# Designing an antibody Fv against a DUF1737 domain protein

The starting design is an antibody Fv bound, in the model, to a DUF1737 domain-containing protein from Sphingomonadales. All structures and outcomes here are computed, with changes in binding reflecting how a prediction rates each variant's interface.

Target sequence: MHETPDNRPIYRLLTGKDDRAFCERVSEALSQGWRLYGSPSMTYDGGMDCIKVAQAVVWHGADVVK

Starting design: VH: EVQLVESGGGLVQPGGSLRLSCAASGFTDGSNAMHWVRQAPGKGLEWVASIIPKYSITSYADSVKGRFTISADTSKNTAYLQMNSLRAEDTAVYYCARRDNSYDDSGDYTSREYWGQGTLVTVSS VL: DIQMTQSPSSLSASVGDRVTITCRASQSDENMTVAWYQQKPGKAPKLLIYSDDLLQSGVPSRFSGSRSGTDFTLTISSLQPEDFATYYCQQSDPNMRKTFGQGTKVELK

Modelled complex:
């Protein structure tokens, strides 16, 4: 069992608009000990009429089966 | 102030060409799509084409695919609609539209969509 | 492309009435969304509702949107004199394709 900040699951999918605030949220997660898992994904969101992005992060030291 | 201004409309013969411009100013969101929508006299709205300028991702209505090309110059904050092989049914007021979306300090989305006043294209013999 | 069939084509109502306008999508797609627009004569359209049921900033709360399956509804809870206009639904899909309904003209009695 891995202890994570705020008792979160060991996997997180961070999502948001393609903007600076999203980059800051990912950077904060990295500074807390989360690690990037995979490449970011981007898609068009027809409701918001903009590009949305996602980045998976996993807790440091967690085993992740590829 | 956020603003969209269309230009380039006019009278043209069937088979002719025109290039419309949509100049944007004051937008804070760079990842939103920019759209062309037209309205024939006395008729409803018809979507024509869209572009996401940051990535040059485009989409076209079937009625204009192959004849119209949407493009953008991000350094000028301007989108263009190159219209070739014009037909009488292309006669319409052409509008451009774009949203400006942002998060506030509390994380709530704010969204506002801006439209120009339109530019008239008349295709007639 | 998904076609949007809007009803009614026109209606007459009095100030204070509840007005309901419906669009039906030709096929179900969980990833499509609907927006609602208002247009007054000689003016550009104005966005009212996006993502099915979210109000654009500055739009009065008497406007609301809802979705049930392939049916999408715009409701004006208490019609005001400034609400005389033509209303359009518009769908957007994940491929950045868009389709407008044919419009509903709302006339004041």
């Amino acid at each position: 069992m891995h202890e994570t900040p705020d008792n979160r699951p060991i996997y997180r999918l961070l999502t948001g608009k393609d903007d600076r605030a999203f980059c800051e949220r990912v950077s904060e997660a990295l500074s807390q000990g989360w690690r990037l898992y995979g490449s970011p994904s981007m898609t068009y969101d027809g409701g918001m009429d903009c590009i949305k992005v996602a980045q998976a992060v996993v807790w440091h030291g967690a085993d992740v089966v590829k | 102030e956020v603003q969209l201004v269309e230009s380039g409309g006019g009278l043209v013969q069937p088979g002719g060409s025109l290039r419309l411009s949509c100049a944007a100013s004051g937008f804070t969101d760079g990842s939103n799509a920019m759209h062309w929508v037209r309205q024939a006299p006395g008729k409803g709205l018809e979507w024509v084409a869209s572009i996401i300028p940051k990535y040059s991702i485009t989409s076209y209505a079937d009625s204009v695919k192959g004849r119209f090309t949407i493009s953008a110059d991000t350094s000028k904050n301007t989108a263009y609609l190159q219209m070739n092989s014009l037909r009488a049914e292309d006669t319409a007021v052409y509008y451009c539209a774009r949203r400006d979306n942002s998060y506030d300090d509390s994380g709530d989305y704010t969204s506002r969509e801006y439209w120009g006043q339109g530019t008239l294209v008349t295709v007639s013999s | 492309d998904i076609q949007m069939t809007q009803s009614p084509s026109s209606l007459s109502a009095s100030v204070g009435d509840r007005v309901t306008i419906t669009c039906r999508a030709s096929q179900s797609d969980e990833n499509m969304t609907v927006a609602w627009y208002q247009q007054k004569p000689g003016k550009a359209p104005k966005l009212l509702i996006y993502s099915d049921d979210l109000l654009q900033s500055g739009v009065p709360s008497r406007f609301s949107g809802s979705r049930s399956g392939t049916d999408f509804t715009l409701t004006i809870s208490s019609l005001q004199p400034e609400d005389f206009a033509t209303y359009y639904c518009q769908q957007s899909d994940p491929n950045m394709r868009k389709t407008f309904g044919q419009g509903t003209k709302v006339e004041l009695k």

Numbering runs sequentially along each chain. Binder residues are marked VH or VL, and unmarked residues belong to the target.

The Fv sits over the target's G46–M48 loop and its flanking strands. CDR-H1 forms backbone hydrogen bonds with D49 and I51, while CDR-H2 covers M42, Y44 and I51 and reaches D18. CDR-H3 and VL surround the loop, and VL K98 forms a salt bridge with D49. Each candidate is compared with the parent sequence, the best design so far.

## 1. VH position 35

Swapping H to N at position 35 of VH is expected to help. Asparagine keeps the hydrogen bond to D49 but gives up the ring's packing against it. VH N32 gains contact with C50 and VH N101 with K17, while VL K98 loses its hydrogen bond to Y44. The smaller donor may let neighboring loops settle closer. This candidate becomes the parent sequence.

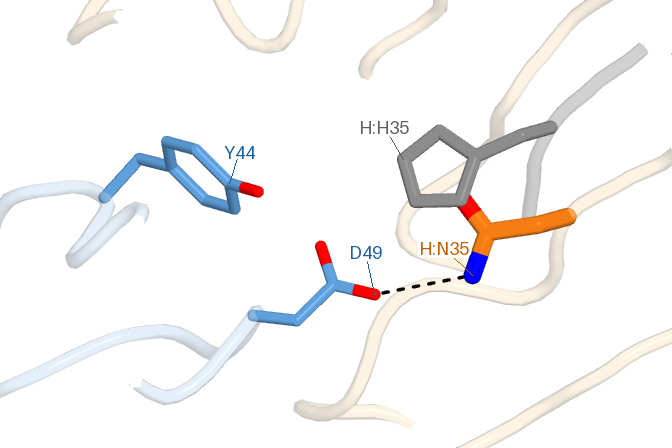
VH H35N near target Y44 and D49, with the old side chain gray, the new one orange and target residues blue. Each close-up shows one of several predicted models, with close polar atoms joined by dashes; a bond that most other predictions lack is treated as absent in the text.

## 2. VH positions 52 and 111

The swaps I to S at position 52 and S to N at position 111, both in VH, are expected to hurt greatly. In the parent sequence, VH I52 rests against Y44 and I51, and VH S111 only grazes M48. The candidate cannot be placed reliably on the target. Lost hydrophobic packing is a plausible cause, though the swaps are not separated. Both are dropped.

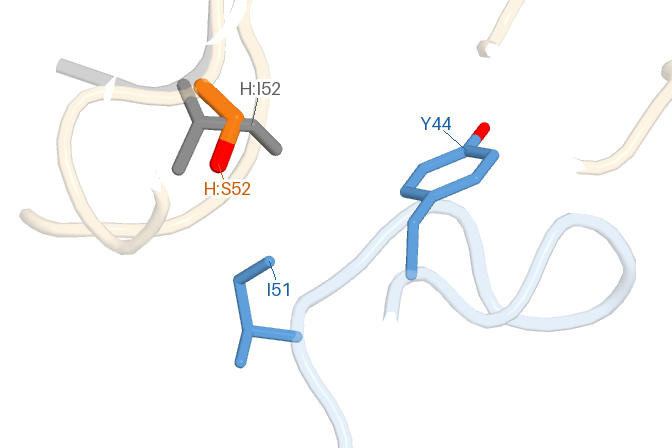
VH I52S near target Y44 and I51, with the variant laid onto the earlier pose.

## 3. VH position 105

With D to S at position 105 of VH, predicted affinity is essentially unchanged. The aspartate forms a salt bridge with R25 on the target's helix, whereas serine makes no lasting contact. That charge pair appears dispensable, and the parent sequence stays.

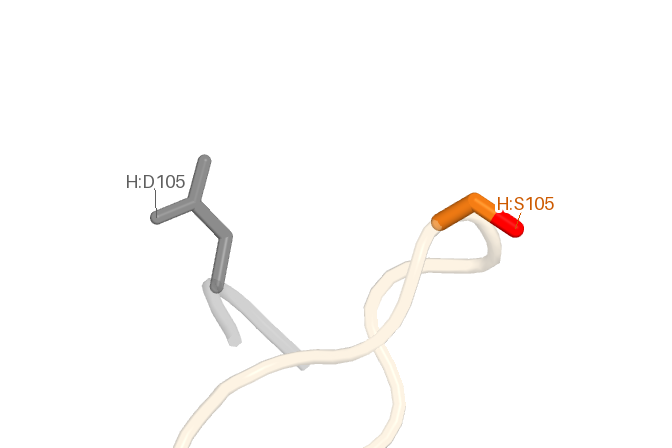
VH D105S, with the old binder laid onto the new pose.

## 4. VH position 33

A candidate with A to Y at position 33 of VH is expected to be a much weaker binder. Alanine's backbone hydrogen-bonds to that of D49. Tyrosine instead presses against D49, C50 and I51 and bonds to the I51 backbone, while VH S31 loses its hold on D18 and I51. The ring probably pries CDR-H1 away from the strand, so alanine stays.

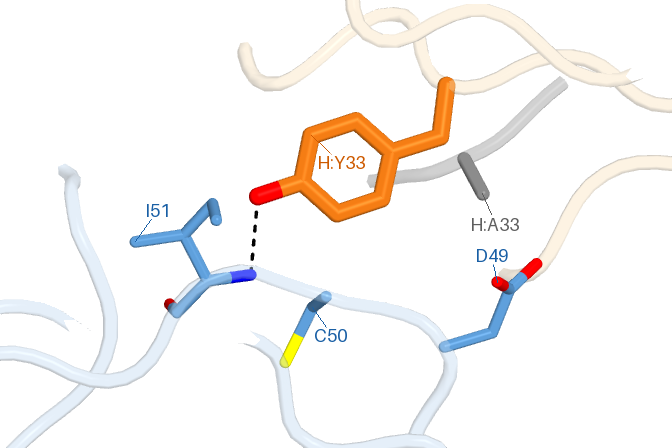
VH A33Y beside target D49, C50 and I51.

## 5. VL position 94

Changing P to K at position 94 of VL is expected to make little difference. Both residues merely brush Y44, and the new charge finds no partner. The swap is not kept.

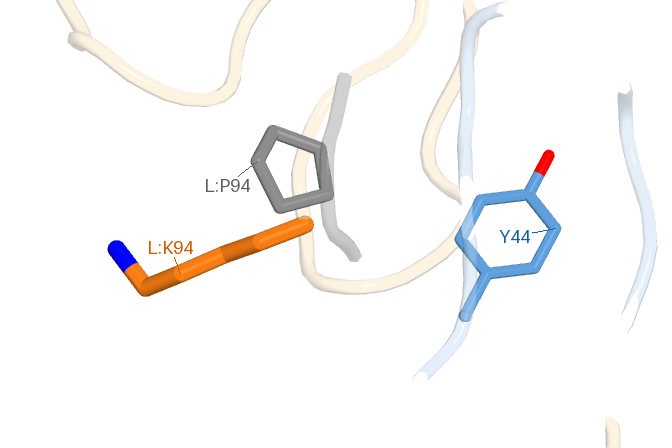
VL P94K near target Y44.

## 6. VH position 31 and VL position 51

Together, S to A at position 31 of VH and S to T at position 51 of VL leave predicted binding about level. VH A31 loses serine's side-chain hydrogen bonds to D18, but packs against D18 and I51 and keeps the backbone bond to I51. VL T51 still bonds to the G47 backbone. The VH S31 hydroxyl seems optional, and neither swap is adopted.

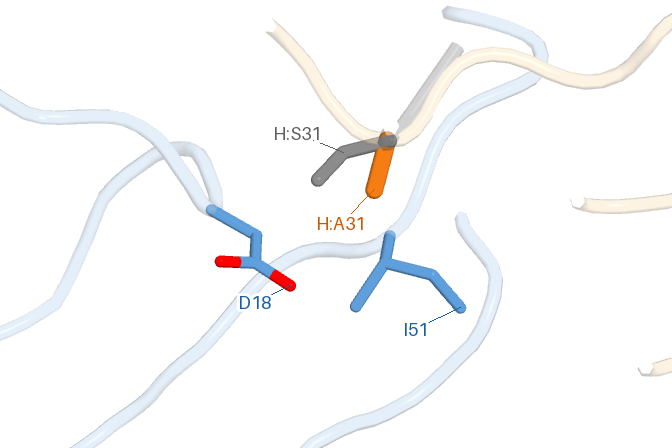
VH S31A beside target D18 and I51.

## 7. VH positions 31 and 52

Pairing S to I at position 31 with I to T at position 52 in VH is expected to reduce affinity. VH I31 keeps the backbone bond to I51 but cannot hydrogen-bond to D18. VH T52 reaches I51 but no longer Y44, and VH N32 loses K17 and C50. Thinner hydrophobic cover may contribute, though either swap could be responsible. The parent sequence stands.

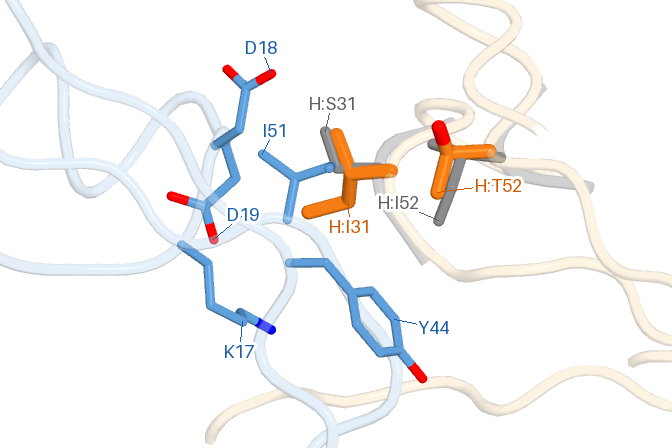
VH S31I and I52T among target K17, D18, D19, Y44 and I51.

## 8. VH position 55 and VL position 98

A large drop in affinity is expected from Y to N at position 55 of VH with K to I at position 98 of VL. VH N55 still hydrogen-bonds to D18 but lacks the ring that covers D18, M42 and I51. VL I98 gives up the salt bridge to D49, and VH S31 also loses contacts. Lost packing and lost charge pairing could both matter. Neither swap is kept.

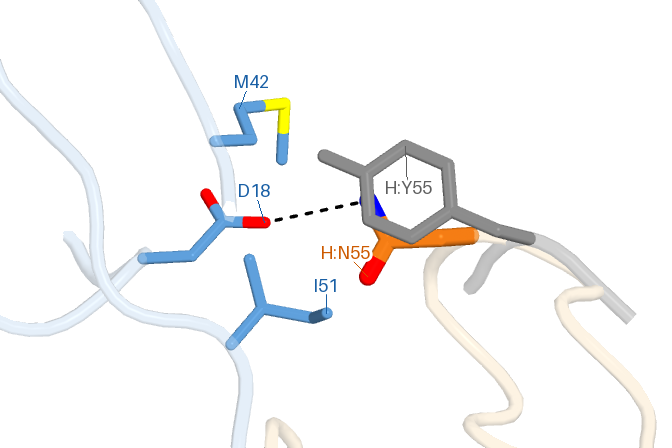
VH Y55N near target D18, M42 and I51.

## 9. VH position 105

The swap D to E at position 105 of VH is expected to be neutral. Glutamate retains the negative charge but not the salt bridge to R25, again suggesting that this pairing adds little. Aspartate stays.

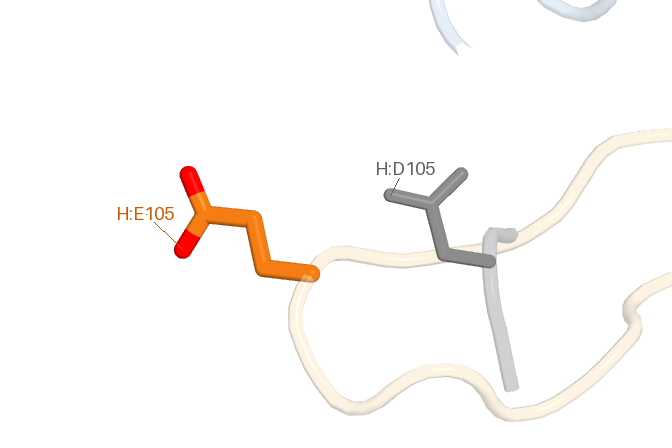
VH D105E, with the old binder laid onto the new pose.

## 10. VH position 111

Predicted affinity holds steady with S to V at position 111 of VH. Valine turns a glancing contact with M48 into hydrophobic packing, which suits methionine but brings no evident gain. The parent sequence is unchanged.

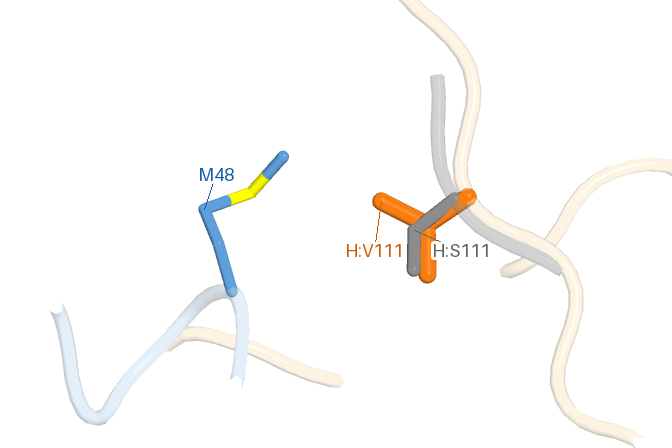
VH S111V beside target M48.

## 11. VH position 109 and VL position 92

Combining Y to V at position 109 of VH with S to T at position 92 of VL is expected neither to help nor to hurt. VH V109 meets M48 as tyrosine does, so a ring seems unnecessary. VL T92 keeps contact with G46 and adds Y44. Neither swap is carried forward.

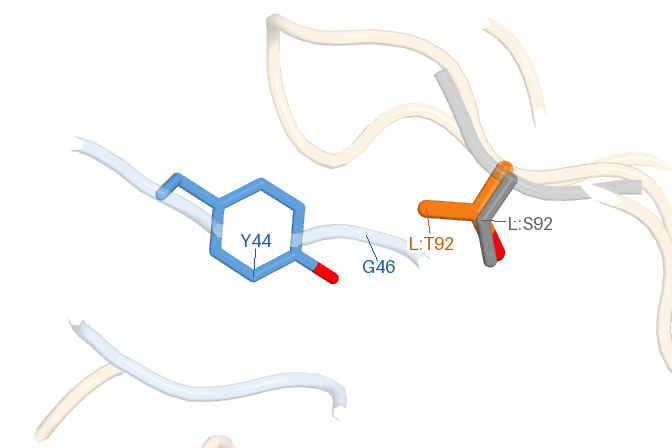
VL S92T beside target Y44 and G46.

## 12. VH position 103

With Y to A at position 103 of VH, the candidate is expected to bind about as well as the parent sequence. Tyrosine lies against G16, and alanine has no persistent contact. The ring apparently contributes little in this pose, but the swap offers no gain and is dropped.

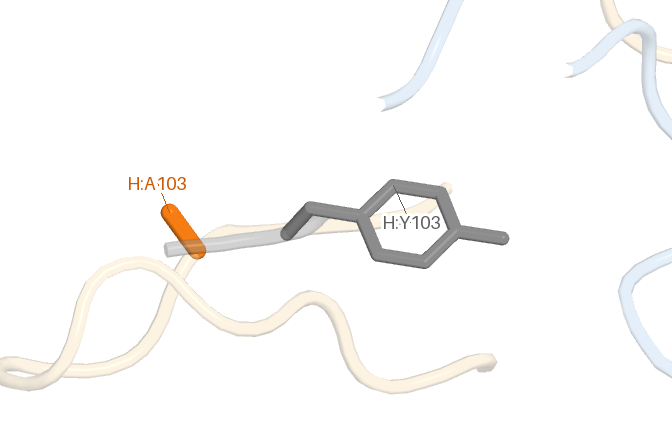
VH Y103A, with the old binder laid onto the new pose.

## 13. VH position 111 and VL position 33

The swaps S to N at position 111 of VH and T to Y at position 33 of VL are expected to enhance affinity. VH N111 still only skims M48. VL Y33 trades threonine's hydrogen bond to the G47 backbone for packing across G46 and G47, whose lack of side chains lets a flat ring approach closely. That is an attractive explanation, but neither swap is tested alone.

This candidate becomes the parent sequence. In it, VH N101 gains hydrogen bonds to K17, VH Y103 makes broad contact, and VH D105 bonds to the T15 backbone.

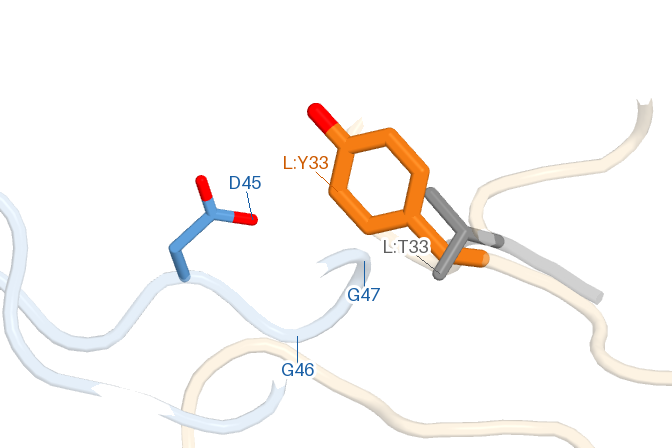
VL T33Y near target D45, G46 and G47.

## 14. VH position 105 and VL position 92

Introducing D to F at position 105 of VH and S to W at position 92 of VL is expected to hurt severely. VH F105 loses the hydrogen bonds to T15. VL W92 extends from G46 to D49, while VH R99 loses its packing on D49 and VH Y103 its backbone bond to K17. Either bulky residue might displace CDR-H3, and both are discarded.

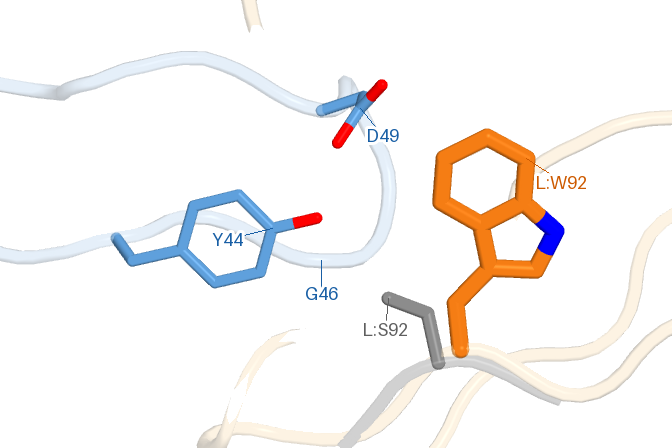
VL S92W near target Y44, G46 and D49.

## 15. VH position 52

The candidate with I to F at position 52 of VH is expected to be a weaker binder. Phenylalanine keeps Y44 and I51 and adds C50, but VH S31 loses its packing on D18 and I51 and a hydrogen bond to D18. With the smaller residues tried earlier, this suggests a space sized for isoleucine, which stays.

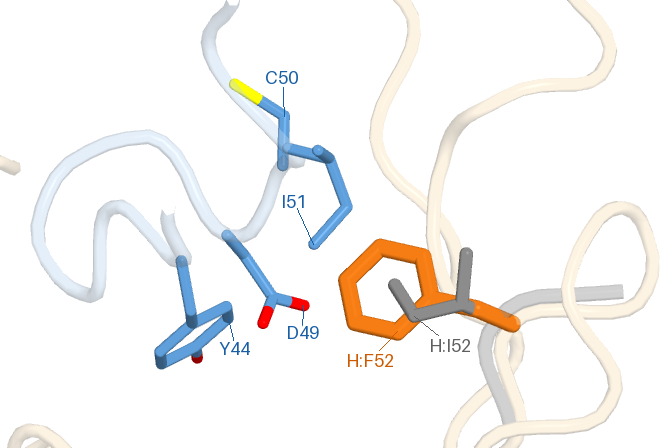
VH I52F among target Y44, D49, C50 and I51.

## 16. VH position 103

Little change in affinity is expected from Y to F at position 103 of VH. Either ring packs against G16, K17, M48, C50 and K52. Phenylalanine lacks tyrosine's hydrogen bond to D45 and the backbone bond to K17, so these seem expendable. The parent sequence remains.

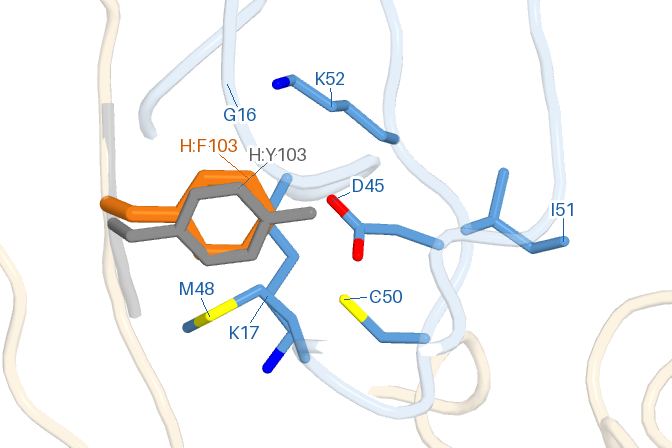
VH Y103F among target G16, K17, D45, M48, C50, I51 and K52.

## 17. VH position 104 and VL position 33

Swapping D to E at position 104 of VH and Y to H at position 33 of VL is expected to reduce affinity. VH E104 loses faint contacts with T15, G16 and R25, while VL H33 still covers G46 and G47. VH Y103 loses its bonds to K17 and D45 and its packing on M48. The contacts do not reveal which swap is responsible, and neither is kept.

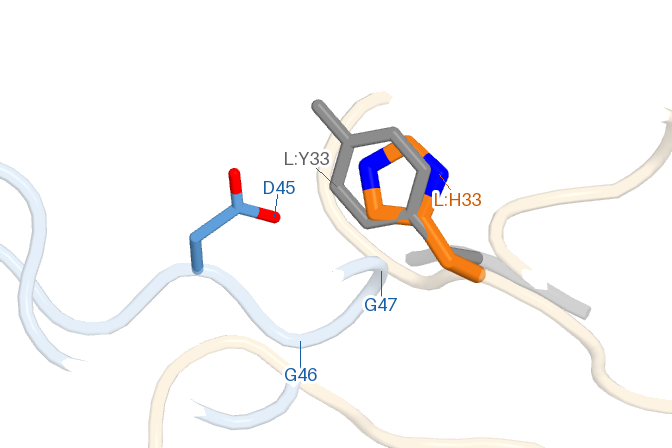
VL Y33H near target D45, G46 and G47.

## 18. VL position 52

Changing D to N at position 52 of VL is expected to have no appreciable effect. Neither residue makes sustained contact, although neighboring VL S51 loses its hydrogen bond to G47. The parent sequence stands.

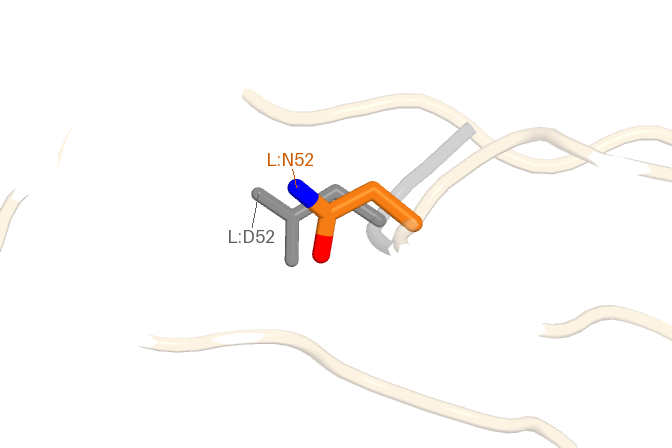
VL D52N, with no target residue close enough to draw.

## What this target wants from a binder

The best design is candidate 13, carrying VH N35, VH N111 and VL Y33. It is expected to be a much stronger binder than the starting design, though its modelled interface is only moderately confident.

Final design: VH: EVQLVESGGGLVQPGGSLRLSCAASGFTDGSNAMNWVRQAPGKGLEWVASIIPKYSITSYADSVKGRFTISADTSKNTAYLQMNSLRAEDTAVYYCARRDNSYDDSGDYTNREYWGQGTLVTVSS VL: DIQMTQSPSSLSASVGDRVTITCRASQSDENMYVAWYQQKPGKAPKLLIYSDDLLQSGVPSRFSGSRSGTDFTLTISSLQPEDFATYYCQQSDPNMRKTFGQGTKVELK

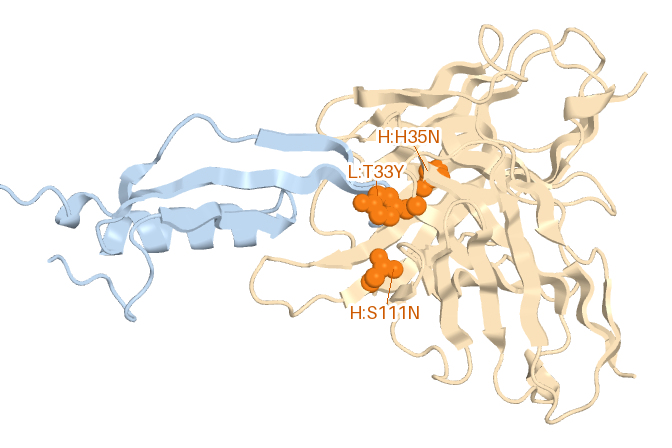
The final complex, with the target pale blue, the binder pale orange and side chains that differ from the start as orange spheres.

The predictions favor a close fit along the target's D49–I51 strand: a small residue at VH 33, a compact hydrogen-bond donor at VH 35, and isoleucine at VH 52 against Y44 and I51. Evidence from paired swaps also supports tyrosine at VH 55 over M42 and I51, a positive charge at VL 98 facing D49, and tyrosine at VL 33 across G46 and G47. In the final pose, VH 103 accepts either tyrosine or phenylalanine.

Pursuing R25 or extra packing on M48 brings no predicted gain. The predictions argue against large rings at VH 33 or VH 52, against bulk at VH 105 and VL 92 together, and against stripping away the hydrophobic cover that CDR-H2 provides.